The target is ferrous iron transport protein A from Paracoccaceae.

Target sequence: MQAERFPLAMAPVGQLLTVITLAGGTGMRRRMSEMGIIPGCRVRVLRAERTGPVLVALGEGRLALGQDISRRIFVTTAQA

Starting minibinder sequence: MKKELVKAVKEVFKKYKVEIEILKADEEDGSAFVTVRVLRGEKLEKESDDVILDIVKDIEKKMGQDITQKFNNVGIPIRN

In silico complex, binder last:
């Protein structure tokens, strides 16, 4: 399964994505894991601005990811 | 810092007339992580995605820091 990965911050609206990895320290990754962002999970971008948070659908909820965090989440397109 | 985060979150949600319960509010590596349960909020039920971003952006402005915020699936639309 070798698809190009890119930061979530660069993902198009409406795109279904699979999380590949998170950059950052253990604490950051643990916080994101507690919110449901782990390798293999599926998210869909609902709203995004050039600067500012990225809103994703994650399971049964909505998650607004800050700009710094969204640059640290690396994803690929689902259904590659 | 946690008390200030909780206060800012409550103030902003009150501005949007959205009733919430804050389930978790933490800081890690210069970023804030907040999980809320929406109890009541007509705007979130009808135009939720844009309102969510506006709320998060207002909280970021008030705190002067990056915010990642999870909305649990109570009283708001989810998925796709």
């Amino acid at each position: 399964m070798q698809a190009e990965r890119f930061p979530l911050a660069m993902a198009p609206v409406g795109q279904l994505l699979t999380v590949i990895t998170l950059a950052g320290g253990t604490g950051m990754r643990r916080r994101m894991s507690e919110m449901g962002i782990i390798p293999g999970c599926r998210v869909r971008v609902l709203r995004a601005e050039r600067t500012g948070p990225v809103l994703v659908a994650l399971g049964e909820g909505r998650l607004a990811l800050g700009q710094d965090i969204s640059r640290r989440i690396f994803v690929t397109t689902a259904q590659a | 810092m946690k008390k200030e985060l909780v206060k800012a979150v409550k103030e902003v949600f009150k501005k949007y007339k959205v009733e919430i319960e804050i389930l978790k509010a933490d800081e890690e590596d210069g970023s804030a992580f907040v999980t809320v349960r929406v109890l009541r909020g007509e705007k979130l039920e009808k135009e939720s995605d844009d309102v969510i971003l506006d709320i998060v952006k207002d909280i970021e402005k008030k705190m002067g820091q990056d915010i990642t915020q999870k909305f649990n699936n109570v009283g708001i639309p989810i998925r796709n």

Nothing here rests on measurement; all structures and outcomes are computed predictions.

The first variant carries N73G, in a binder loop where the asparagine has no lasting contact with the target. Next to the starting design, which serves as the initial template, it is predicted to bind about equally well. Glycine also stays free of the target, so the side chain seems dispensable in this pose. The swap is not kept.

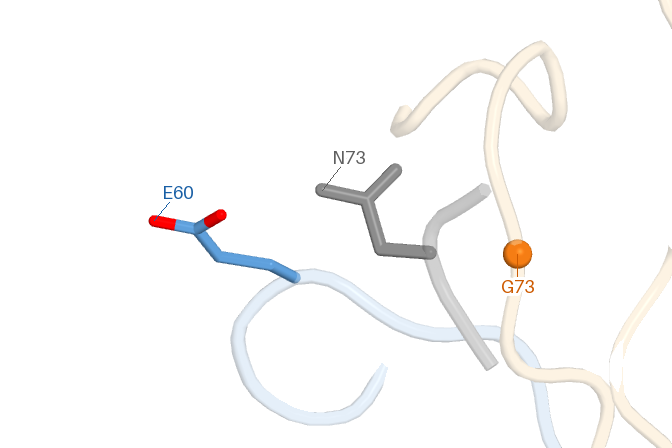
N73G near target E60, with the old side chain in gray, the new residue in orange and the target's residues in blue. These views use one predicted model apiece and draw its polar contacts as dashes; the text goes by what most predictions agree on, which may be fewer bonds.

P77L replaces a proline in the binder's third strand that makes no stable contact with the target. Predicted binding improves, and this variant becomes the template. The leucine rests against target M35 and L63, and the binder shifts so that its N73 meets target G66 and D68. Leucine probably helps by covering a hydrophobic patch, while removing proline restores a backbone NH and may make the strand more regular.

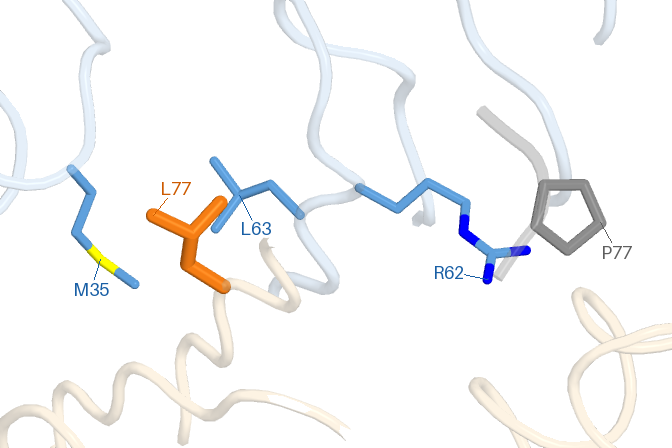
P77L with target M35, R62 and L63, the old binder superimposed on the new pose.

D49Y alters the binder's second helix, where the aspartate lies against target L46, R47 and L55 and forms a salt bridge with R62. Relative to the template, modelled binding is essentially unchanged. Tyrosine keeps the packing partners but gives up the salt bridge, suggesting that the charge is either dispensable or offset by the larger ring surface. D49 stays.

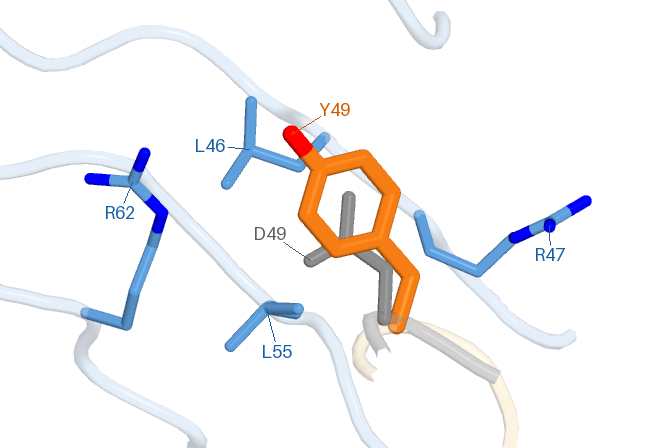
D49Y with target L46, R47, L55 and R62.

E28P and D49I are made together. Binder E28, in the first strand, touches target G27 and M28 and pairs with R31, while binder D49 meets target L46, R47, L55 and R62. The pair is expected to weaken the complex and is dropped. Both salt bridges disappear, and proline no longer reaches target M28, although isoleucine preserves the aspartate's packing. Proline may distort its strand, or the branched isoleucine may sit poorly in a helix; the variant cannot separate these effects.

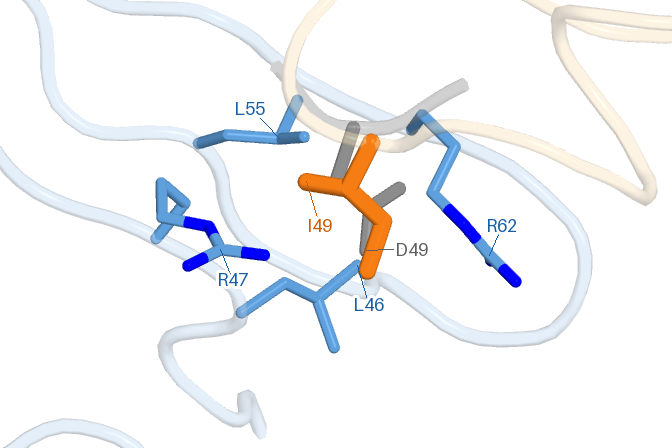
D49I with target L46, R47, L55 and R62.

D49Y returns alongside D26Y. The helix aspartate has the same partners as before, and binder D26, in the first strand, forms a salt bridge with target R31 near the like charge of target E34. The prediction is a roughly neutral change, so neither swap is retained. Binder Y26 leans on target R31, and binder Y49 on target L46, R47, L55 and R62. Packing against the arginines may compensate for the lost salt bridges, which include one between binder K24 and target E34.

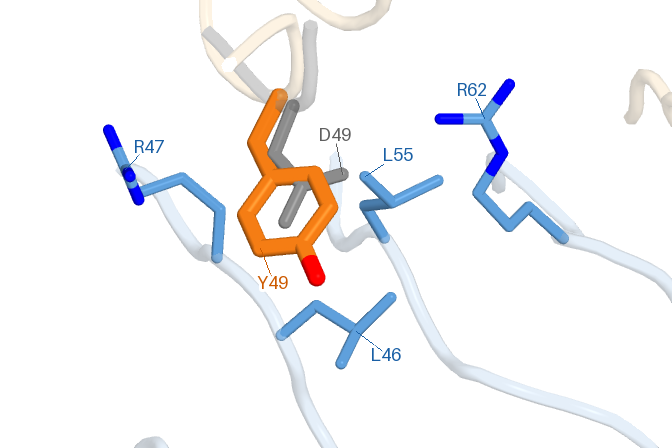
D49Y beside target L46, R47, L55 and R62.

S48E replaces a binder loop serine that hydrogen-bonds to target R62. The resulting binder is comparable to the template in predicted affinity. Despite its complementary charge, glutamate finds no stable partner on the target, so the serine's bond probably contributes little. The template keeps S48.

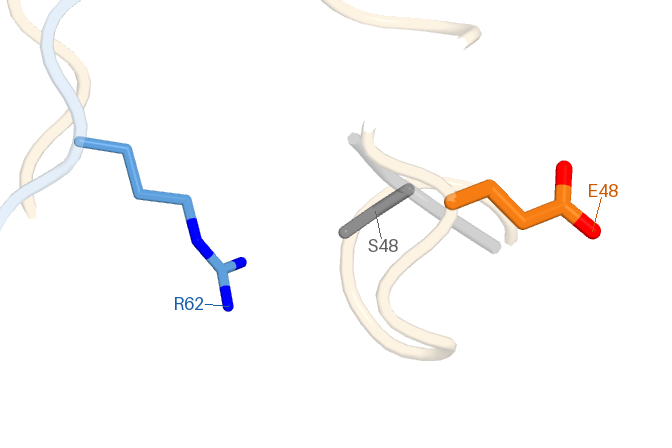
S48E beside target R62.

V74L lengthens a side chain in the binder's third strand, where valine shares a backbone hydrogen bond with target G66. Next to the template, this variant is predicted to bind better, and it is carried forward. Leucine keeps that bond and adds no contact of its own, but binder F33 now touches target M32, and binder I76 packs against target A64. The benefit may therefore be indirect, arising from how the strand settles against its neighbours.

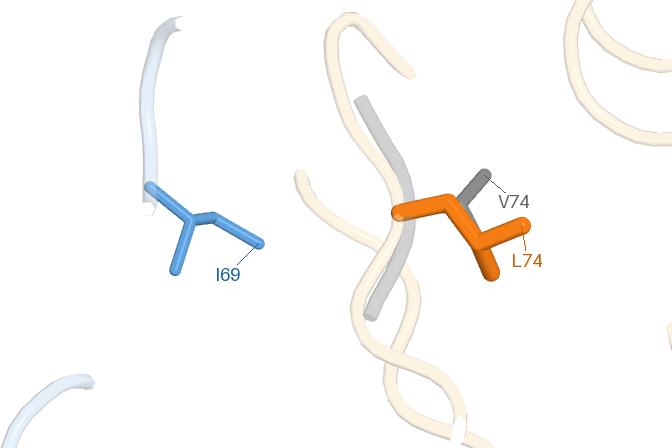
V74L near target I69.

Further along that strand, I76L replaces an isoleucine that both packs against target A64 and pairs with its backbone. Computed binding after the swap is about the same. Leucine retains the hydrogen bond and loses the packing, which suggests that the backbone pairing matters more than that side-chain contact. I76 remains.

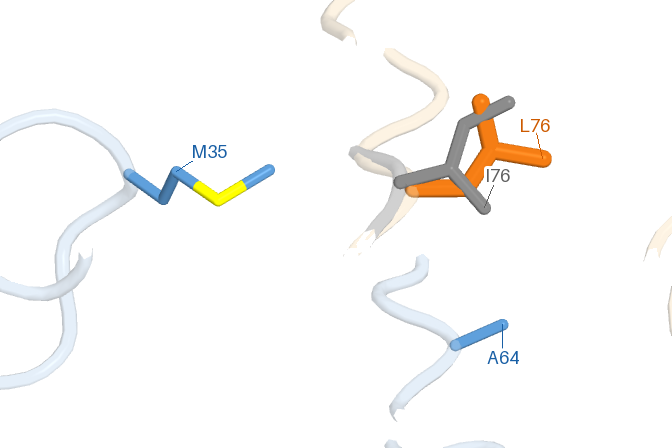
I76L with target M35 and A64.

N73Y revisits the binder's loop asparagine, which in the current pose lies against target G66, D68 and I69 and hydrogen-bonds to their backbone. Relative to the template, predicted binding deteriorates sharply, and the swap is discarded. Tyrosine touches target M28, D68 and I69 and hydrogen-bonds to R72, but the bonds to the backbone vanish, as does the salt bridge from binder D26 to target R31. A compact amide seems to fit where a ring cannot. Glycine was tolerated earlier, but before this position had engaged the target.

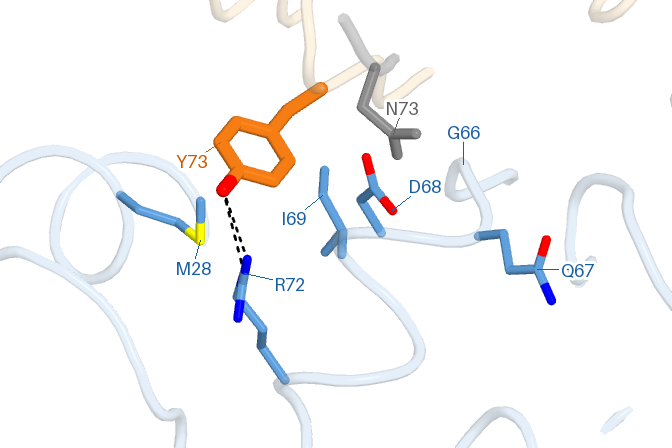
N73Y with target M28, G66, Q67, D68, I69 and R72.

G75W puts tryptophan in the binder's third strand, where glycine only grazes target M35, A64, L65 and I69. The swap is expected to weaken the complex greatly and is not adopted. The indole reaches a broad hydrophobic surface formed by target M32, M35, I37, L63, L65, I69 and I73, yet binder F33 loses its hold on target M32 and I69. The added bulk probably crowds an interface that glycine allows to close.

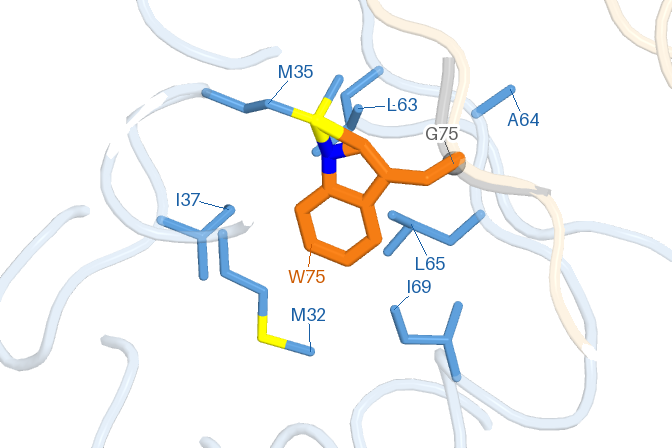
G75W among target M32, M35, I37, L63, A64, L65 and I69.

I78Q changes a third-strand isoleucine whose backbone pairs with that of target R62. The variant is predicted to be a worse binder, so I78 stays. Glutamine holds no lasting contact, the pose moves, and binder N73 stops packing against target G66 and D68. Although the lost hydrogen bond belongs to the backbone, isoleucine's preference for an extended strand may be what keeps it aligned.

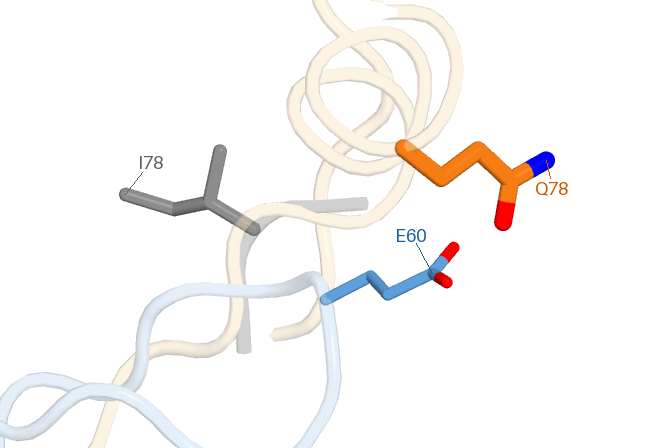
I78Q near target E60, the old binder superimposed on the new pose.

F33I acts on the binder's second strand, where phenylalanine sits among target M28, R31, M32, M35 and I69. The resulting binder is modelled as far weaker than the template and is set aside. Isoleucine reaches only target R31 and M35, and binder D26 loses its salt bridge to R31. The broad aromatic ring apparently spans this methionine-rich surface in a way that a shorter, branched side chain cannot.

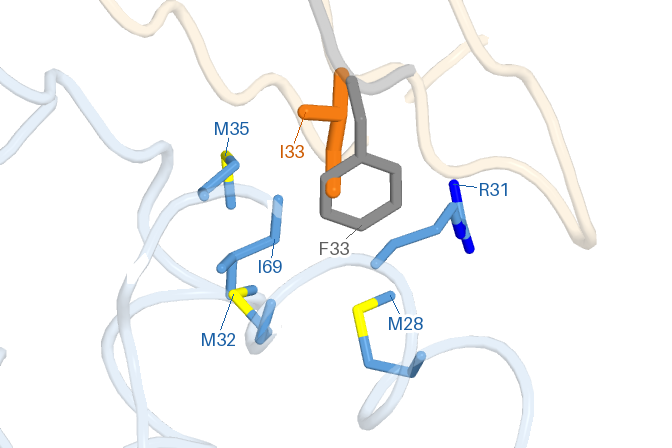
F33I with target M28, R31, M32, M35 and I69.

S31H and E47M are introduced together. Binder S31, in the second strand, lightly brushes target M28 and I69, while binder E47 lies in a loop without a regular target partner. Next to the template, the variant is predicted to bind better, and both swaps are carried forward. Histidine packs against target M28, D68 and I69 and hydrogen-bonds to D68. Methionine makes no lasting contact, although nearby binder L44 now meets target G61. Either the histidine's contacts or a rearranged loop could be responsible.

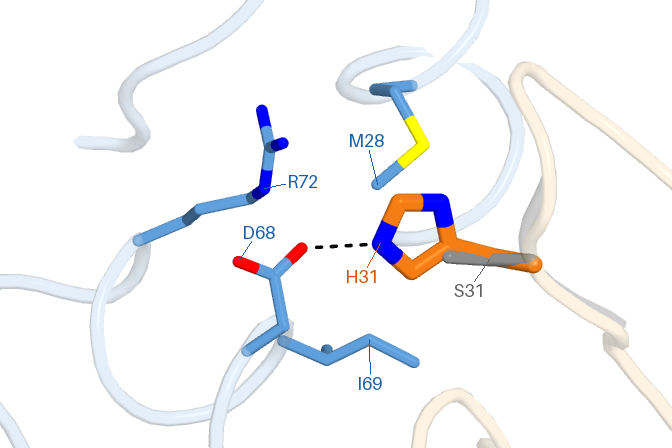
S31H with target M28, D68, I69 and R72.

L77D exchanges the third-strand leucine that covers target M35 and L63. Predicted binding after the swap is reduced, and leucine is retained. Aspartate touches the same residues, but the binder's second helix loses the salt bridge from its D49 to target R47. The likely cost is that of drawing a carboxylate out of water and onto a nonpolar patch.

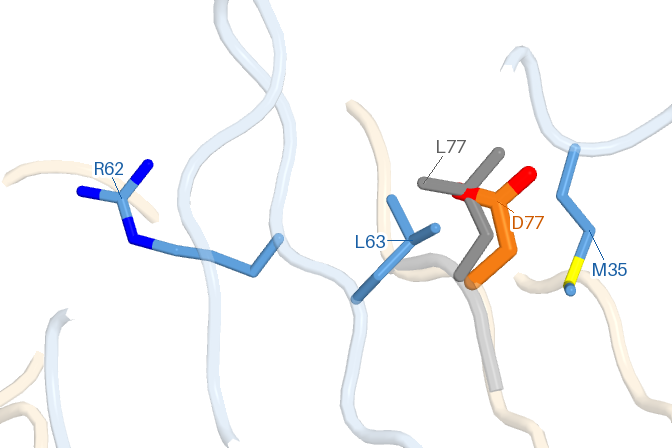
L77D with target M35, R62 and L63.

D49G and I76E alter the binder's second helix and third strand at once. In the current template, D49 packs against target L46, R47 and L55 and forms salt bridges with R47 and R62, while binder I76 pairs with and leans on target A64. Modelled binding deteriorates severely, and neither swap is kept. Glycine only skims target R47 and L55, glutamate loses the backbone pairing, and the pose shifts. Lost helix packing and a disrupted strand are both plausible causes, and their shares are unknown.

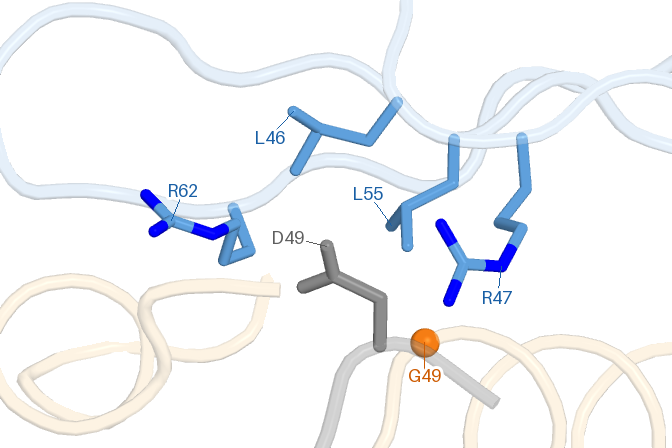
D49G with target L46, R47, L55 and R62.

H31S restores the binder's original serine in place of the histidine that contacts target M28, D68 and I69. The swap is expected to leave the complex about as strong, so the template keeps H31. Serine again makes only glancing contact and lacks the hydrogen bond. The histidine thus appears dispensable, which points tentatively to E47M as a source of the earlier gain, although no direct contact explains such an effect.

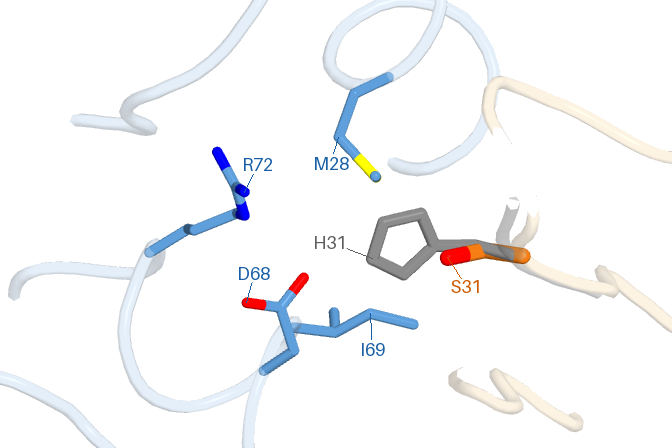
H31S with target M28, D68, I69 and R72.

E28L replaces the first-strand glutamate that lies against target G27, M28 and R31 and forms a salt bridge with the arginine. The change is predicted to be roughly neutral and is not adopted. Leucine keeps those packing partners without the charge. Losing this salt bridge is therefore unlikely, by itself, to explain the result for E28P with D49I.

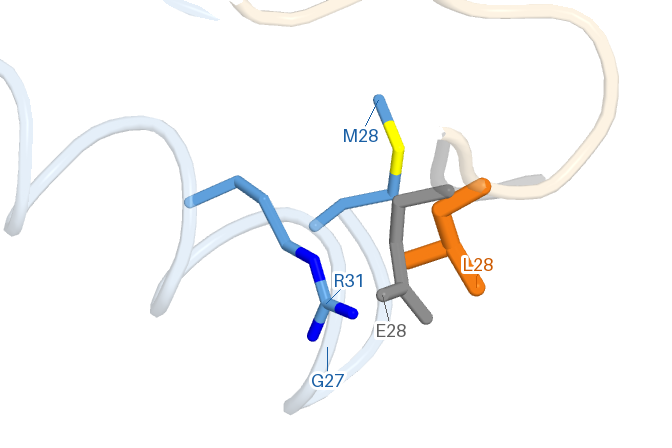
E28L with target G27, M28 and R31.

The best design overall carries S31H, E47M, V74L and P77L. It is predicted to bind far better than the starting design, and its interface is modelled with confidence.

Final sequence: MKKELVKAVKEVFKKYKVEIEILKADEEDGHAFVTVRVLRGEKLEKMSDDVILDIVKDIEKKMGQDITQKFNNLGILIRN

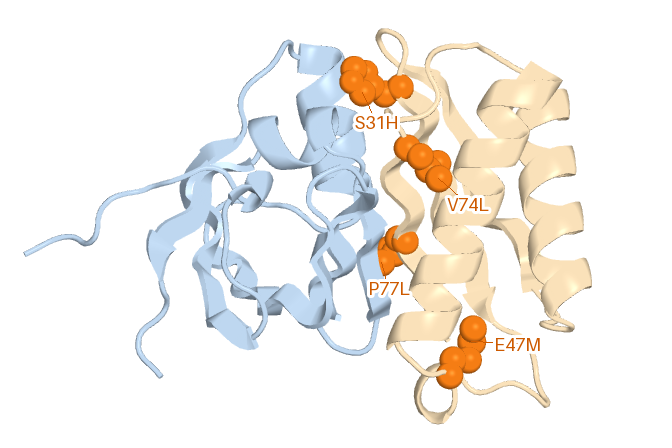
The final complex, with the target in pale blue, the binder in pale orange and the side chains that differ from the start as orange spheres.

The predictions favor a binder that lays a strand alongside the target's own, with binder L74, I76 and I78 pairing through the backbone with target G66, A64 and R62, respectively. Aliphatic side chains suit these binder positions: leucine over valine at 74, isoleucine or leucine at 76, and isoleucine over glutamine at 78. Between them, position 75 favors glycine over a bulky ring, and position 77 favors leucine against target M35 and L63. Binder F33 supplies an aromatic ring for the target's methionine-rich helix, and binder N73 a small amide for the target backbone around G66 to I69.

The surrounding polar contacts appear more forgiving. Binder position 28 accepts leucine, 31 serine or histidine, and 48 glutamate, while 49 accepts tyrosine alone or together with tyrosine at 26. Methionine at 47 may help indirectly. The predictions argue against charge or polarity at the third strand's hydrophobic positions, large rings at 73 or 75, and shrinking F33. With less certainty, since these swaps came only in pairs, they also discourage proline at 28, isoleucine or glycine at 49, and glutamate at 76.